The surface covered by this minibinder lies on the transcription elongation factor 1 homolog from Arachis. It consists of a helix rich in acidic residues and a neighboring stretch of loop, with nonpolar side chains exposed among the charges.

Target sequence: MGKRKSRKKTAAPKKKREKLETVFSCPFCNHENSVECHICDGFSDMKNMIGELACRICQESFSTAITALSEPIDIYSEWIDECERVNKLEEEGEEA

Starting binder sequence: PEEALEELQEEMQEIVEEFQEILEANPGLSMKEIRRLFFRYFRRIKRAYMEAIENGLDVPKKIWYRYVKKLERVQMIAMRRAQ

This is the structural model for those sequences.
């Protein structure tokens, strides 16, 4: 039985490795490698897993329900789809 | 299956190149307009990927990741120019 502190780990600094990256460009501020994925499984069963993306620069974020098979890029894909949908509505309103 | 994977990659590469070409043809686009185009081309490349998965093609996630990053790189270059 190990004692494990549940904590917000936001101090993990650099990703300098050349493996698959879990960071992406922010669709709002366009900074490279500014969006990090955090998986919140505080509900302790697989039915209520939440994936969260957040930009460390502009603080924009996105959350969605995920499964154990979901990867950060899948969550990012859903965020971009949402951004497109919102932008399409905005584009129709400001056709100039 | 090996041919189908190659065709998917060619399709995704064509989408990336098309995005790059439209940005090069329109150097006066604002950052907002470049972002709009990025979302449109991302949707197209995602559709190609998802369609392949639905047809039962075994597509490694690293390939999907690779083409997403290619699209991001094209956008980044255009954003620097529009800055």
């Amino acid at each position: 039985m190990g004692k494990r502190k549940s904590r917000k780990k936001t101090a993990a600094p650099k990703k300098k490795r050349e493996k698959l990256e879990t960071v992406f460009s922010c669709p709002f501020c366009n900074h490279e490698n500014s969006v990090e994925c955090h998986i919140c499984d505080g509900f302790s069963d697989m039915k209520n897993m939440i994936g969260e993306l957040a930009c460390r620069i502009c603080q924009e974020s996105f959350s969605t329900a995920i499964t154990a098979l979901s990867e950060p890029i899948d969550i990012y894909s859903e965020w971009i789809d949402e951004c497109e949908r919102v932008n399409k509505l905005e584009e129709e309103g400001e056709e100039a | 299956p090996e041919e189908a994977l190659e065709e998917l990659q060619e399709e995704m590469q064509e989408i990336v190149e098309e995005f790059q070409e439209i940005l090069e043809a329109n150097p006066g686009l604002s950052m907002k307009e470049i972002r709009r185009l990025f979302f449109r081309y991302f949707r197209r490349i995602k559709r190609a990927y998802m369609e392949a998965i639905e047809n039962g093609l075994d597509v490694p996630k690293k390939i999907w990741y690779r083409y997403v990053k290619k699209l991001e790189r094209v956008q980044m270059i255009a954003m620097r120019r529009a800055q």

The binder meets this surface with its second and third helices. All structures here are computed, and every effect on binding is an estimate that no experiment has tested. Each mutant is compared with the parent, meaning the best design up to that point.

We begin with Trp64Tyr/Gln75Phe, which is predicted to outperform the parent. On the third helix, Tyr64 keeps tryptophan's contact with target Ile73 and adds a hydrogen bond to target Ser77. Gln75 only grazes target Asn30, whereas Phe75 rests against target Pro27, a good partner for an aromatic ring. Either change could account for the gain, and both are carried forward.

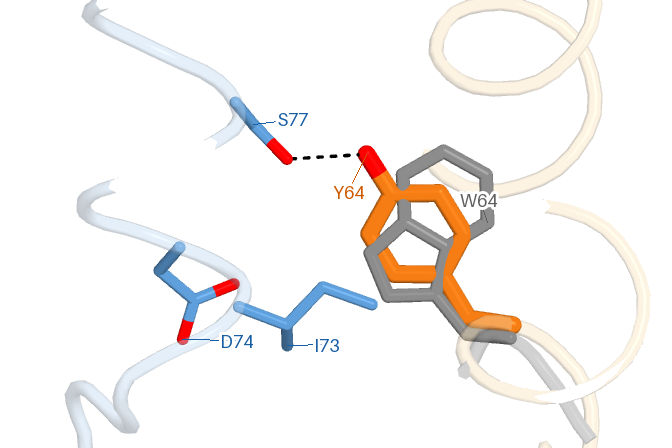
Trp64Tyr near target Ile73, Asp74 and Ser77, with the old side chain gray, the new one orange and target residues blue. The close-ups each come from a single predicted structure, whose polar contacts are dashed; a bond that most other predictions lack is treated as absent in the text.

The Lys62Asn/Arg80His variant is computed to bind much like the parent. Lysine and asparagine at 62 both merely brush target Leu20, and His80 gives up only a glancing contact with target Glu32. Little is gained or lost, and the parent stays.

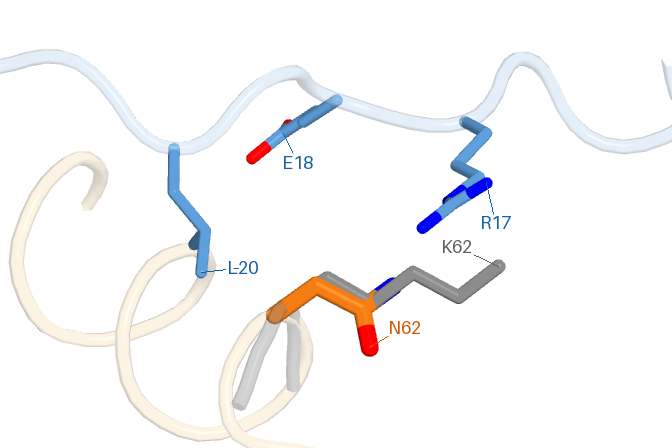
Lys62Asn near target Arg17, Glu18 and Leu20.

With Glu2Met/Lys32Tyr, the modeled binder grips the target better. Position 2, on the first helix, has no lasting target contact either way. On the second helix, Tyr32 trades a salt bridge with target Glu94 for light touches on target Asn87 and Glu91. Binder Lys69 gains a hydrogen bond to the backbone of target Val23, but the contacts offer no clear explanation. This mutant becomes the parent.

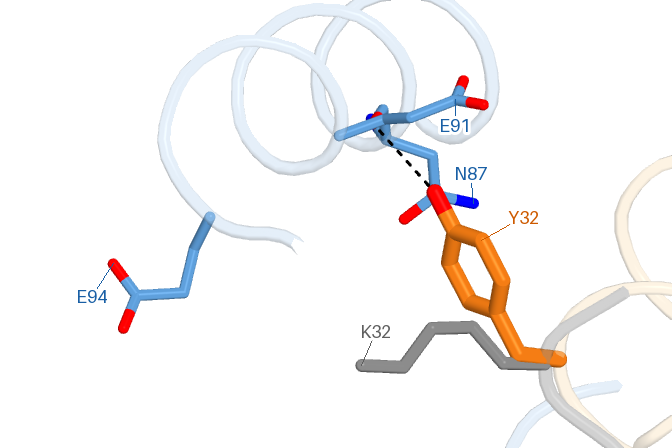
Lys32Tyr near target Asn87, Glu91 and Glu94.

If we introduce Tyr64Ser/Tyr65Asn, we see far looser predicted binding, with no reliable placement on the target. Both parent tyrosines lie against target Ile73, and Tyr65 also reaches target Glu21 and Phe24. Small polar side chains probably cannot cover this largely nonpolar patch.

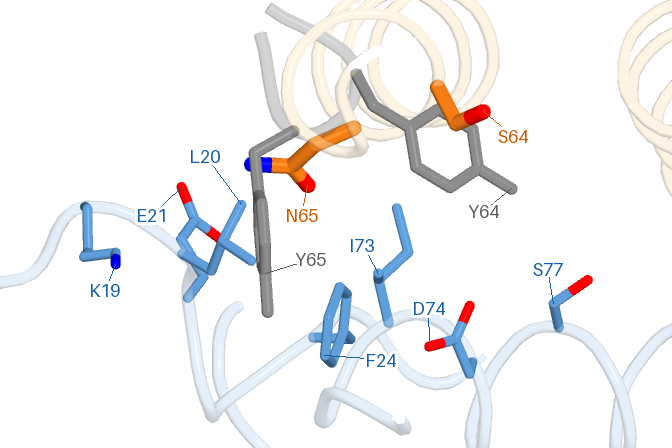
Tyr64Ser and Tyr65Asn near target Glu21, Phe24, Ile73 and Ser77.

Next comes Arg43Gln/Lys61Leu, and predicted affinity falls sharply. In the parent, Arg43 and Lys61 form salt bridges with Asp81 and Asp74 on the target helix. The mutant sits differently, with Gln43 against target Glu78 and Leu61 lacking a regular partner. Removing two positive charges opposite an acidic helix is the likely cause.

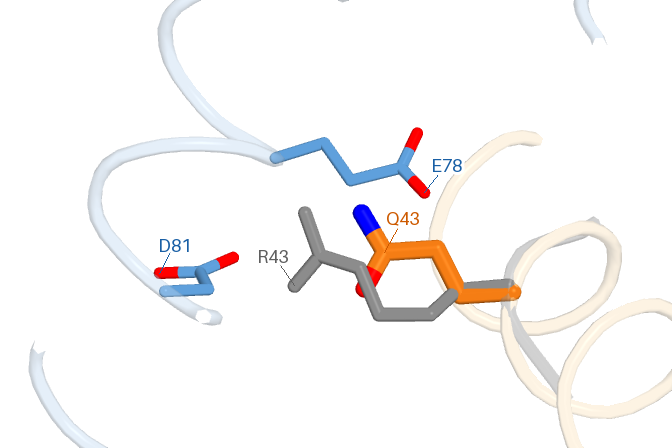
Arg43Gln near target Glu78 and Asp81.

Assessed in the same way, Phe39Tyr/Arg80Glu is predicted to underperform the parent badly, and its position on the target is uncertain. Phe39 nestles among target Pro27, Ile80, Cys83 and Glu84, where an added hydroxyl may be hard to accommodate. Arg80 has no persistent contact, but glutamate there adds negative charge near an acidic surface, so either change could be responsible.

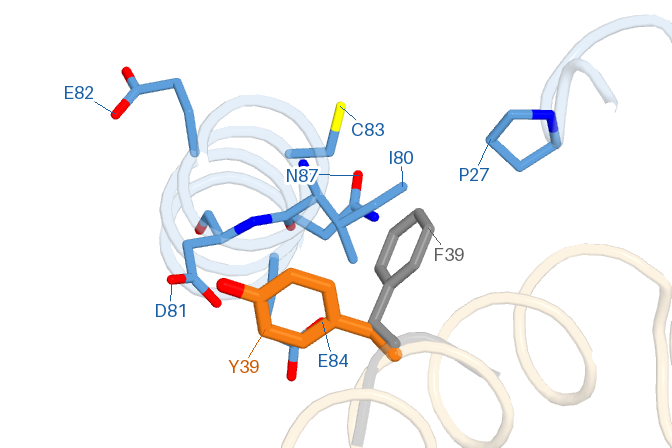
Phe39Tyr near target Pro27, Ile80, Cys83 and Glu84.

The Arg36Glu/Phe42Trp variant is a weaker binder in the model. Trp42 retains phenylalanine's contacts with target Tyr76, Ser77 and Ile80 and adds a hydrogen bond to that serine. Glu36, however, loses arginine's salt bridges to target Glu84 and Glu91 and puts a like charge beside the latter. The charge reversal is the more plausible culprit.

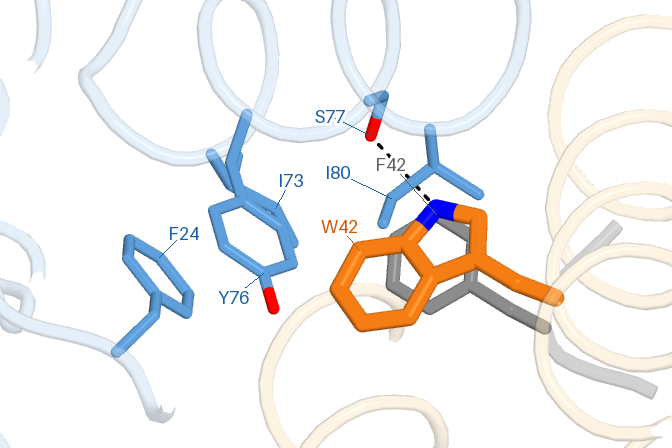
Phe42Trp near target Tyr76, Ser77 and Ile80.

With Tyr65Trp/Lys69Arg, the expected grip is much worse, and no dependable binding arrangement emerges. The parent's Tyr65 fits among target Glu21, Phe24 and Ile73, while Lys69 touches target Phe24 and hydrogen bonds to the backbone of target Val23. Both replacements keep the general chemistry but add bulk, which may crowd the loop.

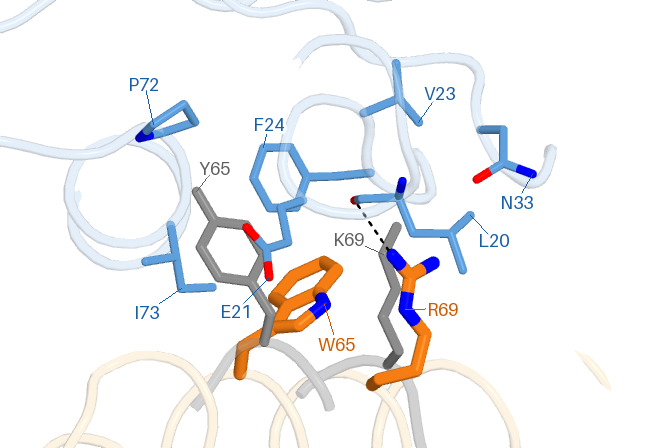
Tyr65Trp and Lys69Arg near target Glu21, Val23, Phe24 and Ile73.

Introducing Phe39Tyr/Tyr65Arg gives far looser computed binding, again without a trustworthy placement. It disturbs the ring beside target Ile80 and replaces the ring beside target Ile73 with a flexible, charged chain. Tyr39 has now appeared in two heavy losses, though never alone.

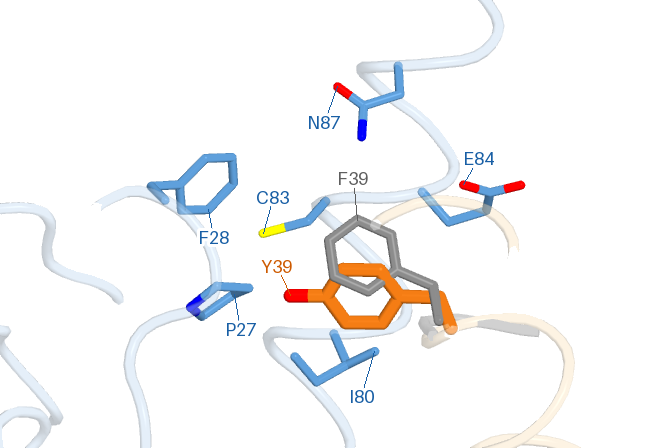
Phe39Tyr near target Pro27, Phe28, Ile80 and Cys83.

For Tyr64Asp/Phe75Leu, predicted affinity drops steeply and the binder finds no convincing position. Asp64 removes the ring that covers target Ile73 and brings a negative charge near target Asp74. Leu75 stays nonpolar but offers target Pro27 no flat face. Aspartate looks the harsher change, although the pair cannot prove it.

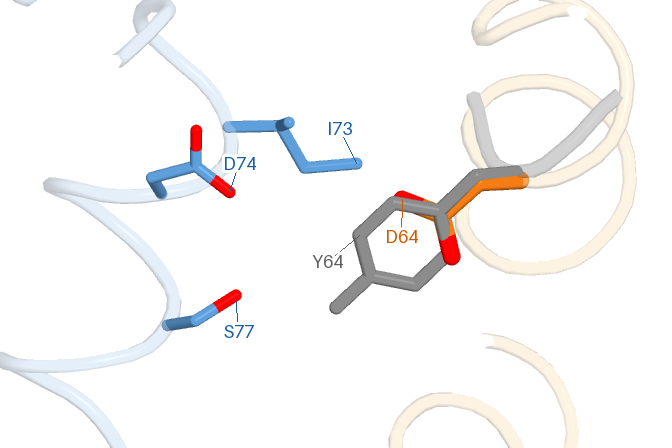
Tyr64Asp near target Ile73, Asp74 and Ser77.

Phe39Met/Lys69Arg is predicted to underperform the parent. Met39 touches the same target residues as phenylalanine, and Arg69 preserves lysine's contacts with target Val23 and Phe24, so contacts alone do not explain the loss. A flexible methionine may fill the site less well than a ring. Since Arg69 fits here, Trp65 is probably the larger problem in Tyr65Trp/Lys69Arg.

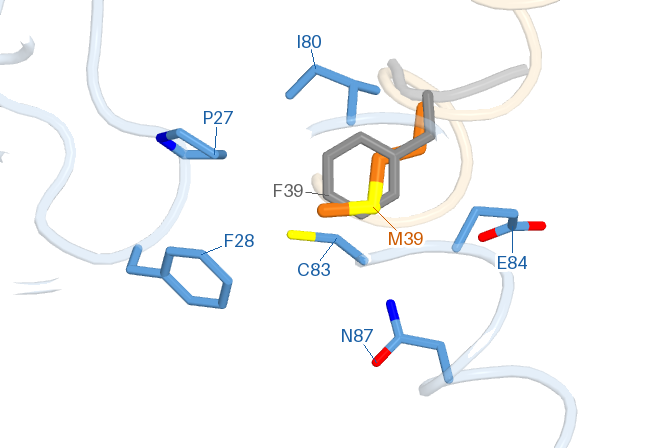
Phe39Met near target Pro27, Ile80, Cys83 and Glu84.

The Phe39Arg/Phe42Lys variant is modeled as a far weaker binder with no well-defined pose. The two parent phenylalanines share target Ile80 and between them reach target Pro27, Tyr76 and Cys83. Positive charge may suit the target overall, but burying it against these side chains is probably costly.

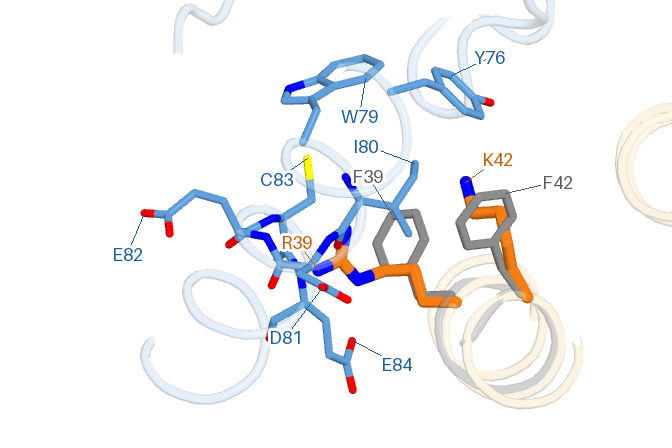
Phe39Arg and Phe42Lys near target Tyr76, Ile80, Cys83 and Glu84.

With Arg43Leu/Tyr65Arg, the binder is expected to hold the target much less well. Leu43 cannot form the salt bridge to target Asp81, and Arg65 keeps none of tyrosine's contacts. The binder shifts, and its Lys69 loses the hydrogen bond to target Val23. Weakening both interface helices at once likely explains the size of the drop.

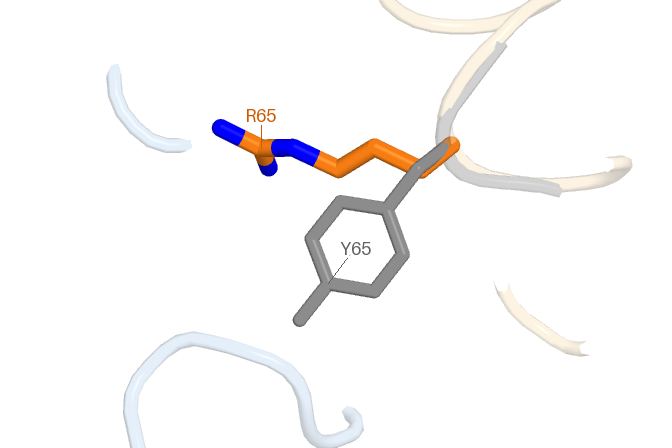
Tyr65Arg, with no target residue close enough to be drawn.

If we introduce Glu72Arg/Arg80Tyr, predicted binding loosens greatly and the placement becomes unreliable. The parent's Glu72 hydrogen bonds to target Tyr76 and the backbone of target Ser25. Arginine is longer and donates hydrogen bonds where glutamate accepts them, so it probably cannot stand in. Arg80 has no regular partner to lose.

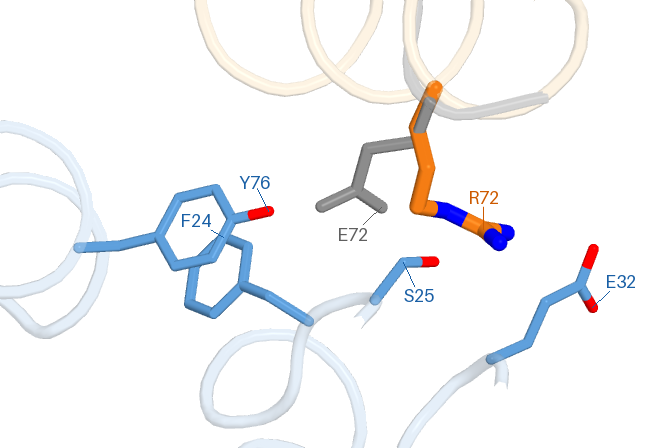
Glu72Arg near target Phe24, Ser25 and Tyr76.

Turning to Met31Asp/Glu72Ile, computed affinity is much lower, with no settled position on the target. Met31 only skims target Asn30, although aspartate adds another negative charge. Isoleucine cannot make the side-chain hydrogen bonds of Glu72, which again suggests that they matter.

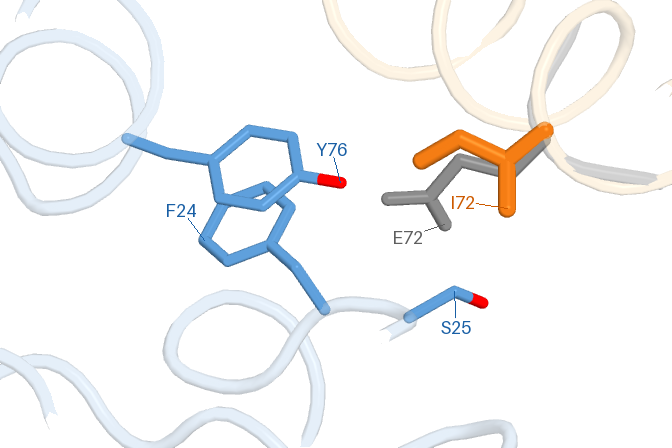
Glu72Ile near target Phe24, Ser25 and Tyr76.

Val68Glu/Lys69Ala is predicted to fall far behind the parent and cannot be placed with confidence. Glu68 puts a charge where valine meets nonpolar target Ile73. Ala69 is too short to keep lysine's hold on target Val23 and Phe24. Both changes plausibly contribute.

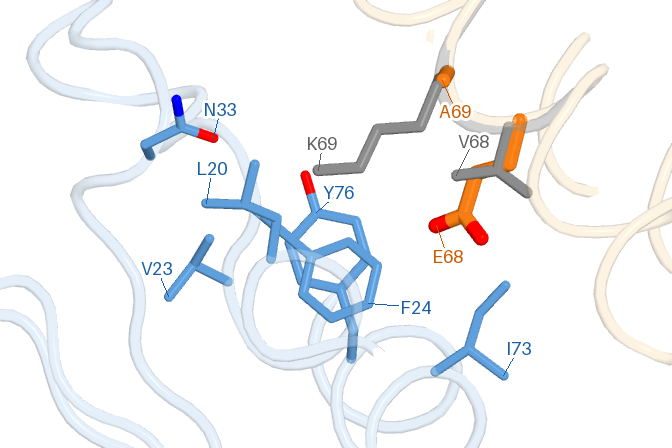
Val68Glu and Lys69Ala near target Val23, Phe24, Ile73 and Tyr76.

The Phe39Ile/Met76Lys variant binds more weakly in the prediction. Ile39 still meets the target helix but no longer reaches target Pro27. Lys76 forms a salt bridge with target Glu32 while giving up methionine's contacts with target Ser25, Asn30 and His31. One new charge pair apparently does not repay the lost contact with the loop.

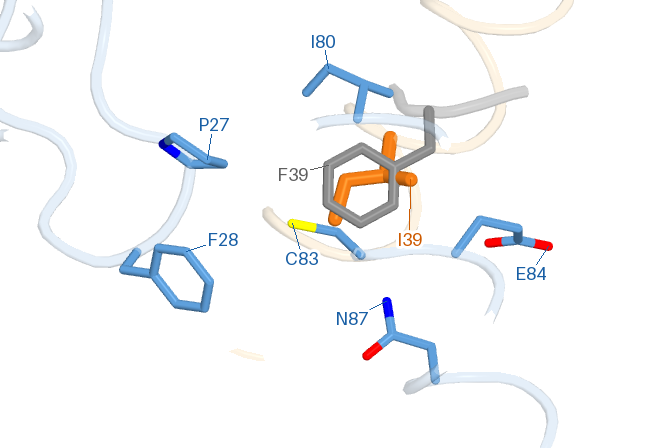
Phe39Ile near target Pro27, Ile80, Cys83 and Glu84.

With Pro1Ser/Glu54Arg, the modeled grip is better. Neither the amino-terminal residue nor position 54 on the second helix holds a target contact before or after, so the interface does not explain the gain. A more positive binder might suit the acidic target at longer range. Both changes are kept.

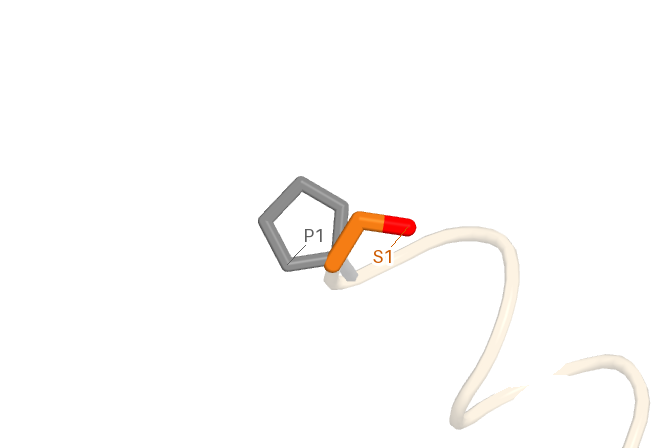
Pro1Ser, with no target residue close enough to be drawn.

If we introduce Lys62Ile/Tyr65His, we see tighter predicted binding. Lys62 has no stable partner in the parent, whereas Ile62 lies along target Glu18, Lys19 and Leu20. His65 keeps tyrosine's contacts with target Glu21 and Ile73, including the hydrogen bond to the Glu21 backbone. It gives up target Phe24 and the hydrogen bond to target Ile73, but picks up target Leu20. Wider coverage of the loop may be the benefit, though the two changes cannot be separated. Both are kept.

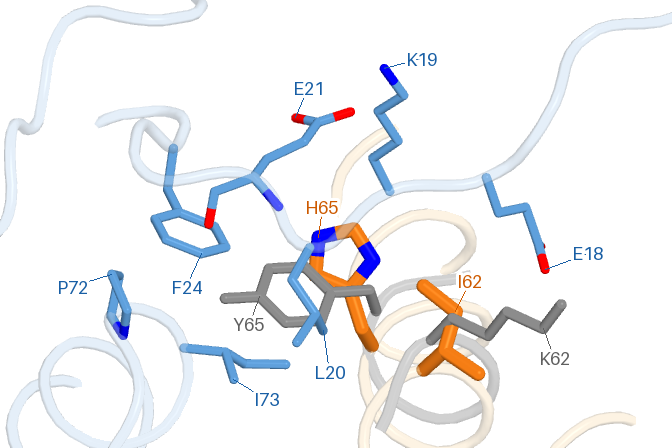
Lys62Ile and Tyr65His near target Glu18, Lys19, Leu20, Glu21 and Ile73.

This mutant is the best design overall. It carries Pro1Ser/Glu2Met/Lys32Tyr/Glu54Arg/Lys62Ile/Trp64Tyr/Tyr65His/Gln75Phe and is predicted to bind far better than the starting design, through a confidently modeled interface.

Final binder sequence: SMEALEELQEEMQEIVEEFQEILEANPGLSMYEIRRLFFRYFRRIKRAYMEAIRNGLDVPKIIYHRYVKKLERVFMIAMRRAQ

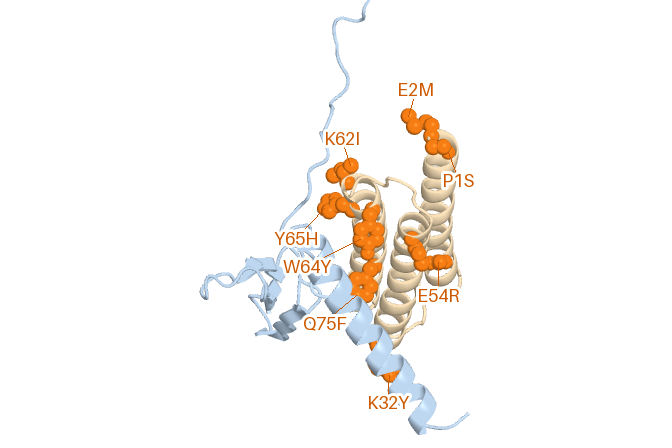
The final complex, with the target pale blue, the binder pale orange and side chains that differ from the start shown as orange spheres.

The predictions favor a binder that covers two nonpolar patches. Around target Pro27 and Ile80, they favor phenylalanine at binder positions 39, 42 and 75. Around target Ile73, they favor Tyr64, Val68 and a modest ring at 65, with Ile62 extending the contact to target Leu20. Along the loop, the preferred designs keep Lys69, a hydrogen-bonding Glu72 and a broadly contacting Met76. At the rim, binder Arg36, Arg43, Lys46 and Lys61 supply positive charges for target Glu91, Asp81, Glu78 and Asp74.

Because the changes come in pairs, individual assignments remain inferences. Still, the predictions argue against putting charged or small polar side chains on the nonpolar patches, replacing binder Phe39 or Glu72, enlarging position 65 to tryptophan, and removing or reversing the positive charges that face the target's acidic helix.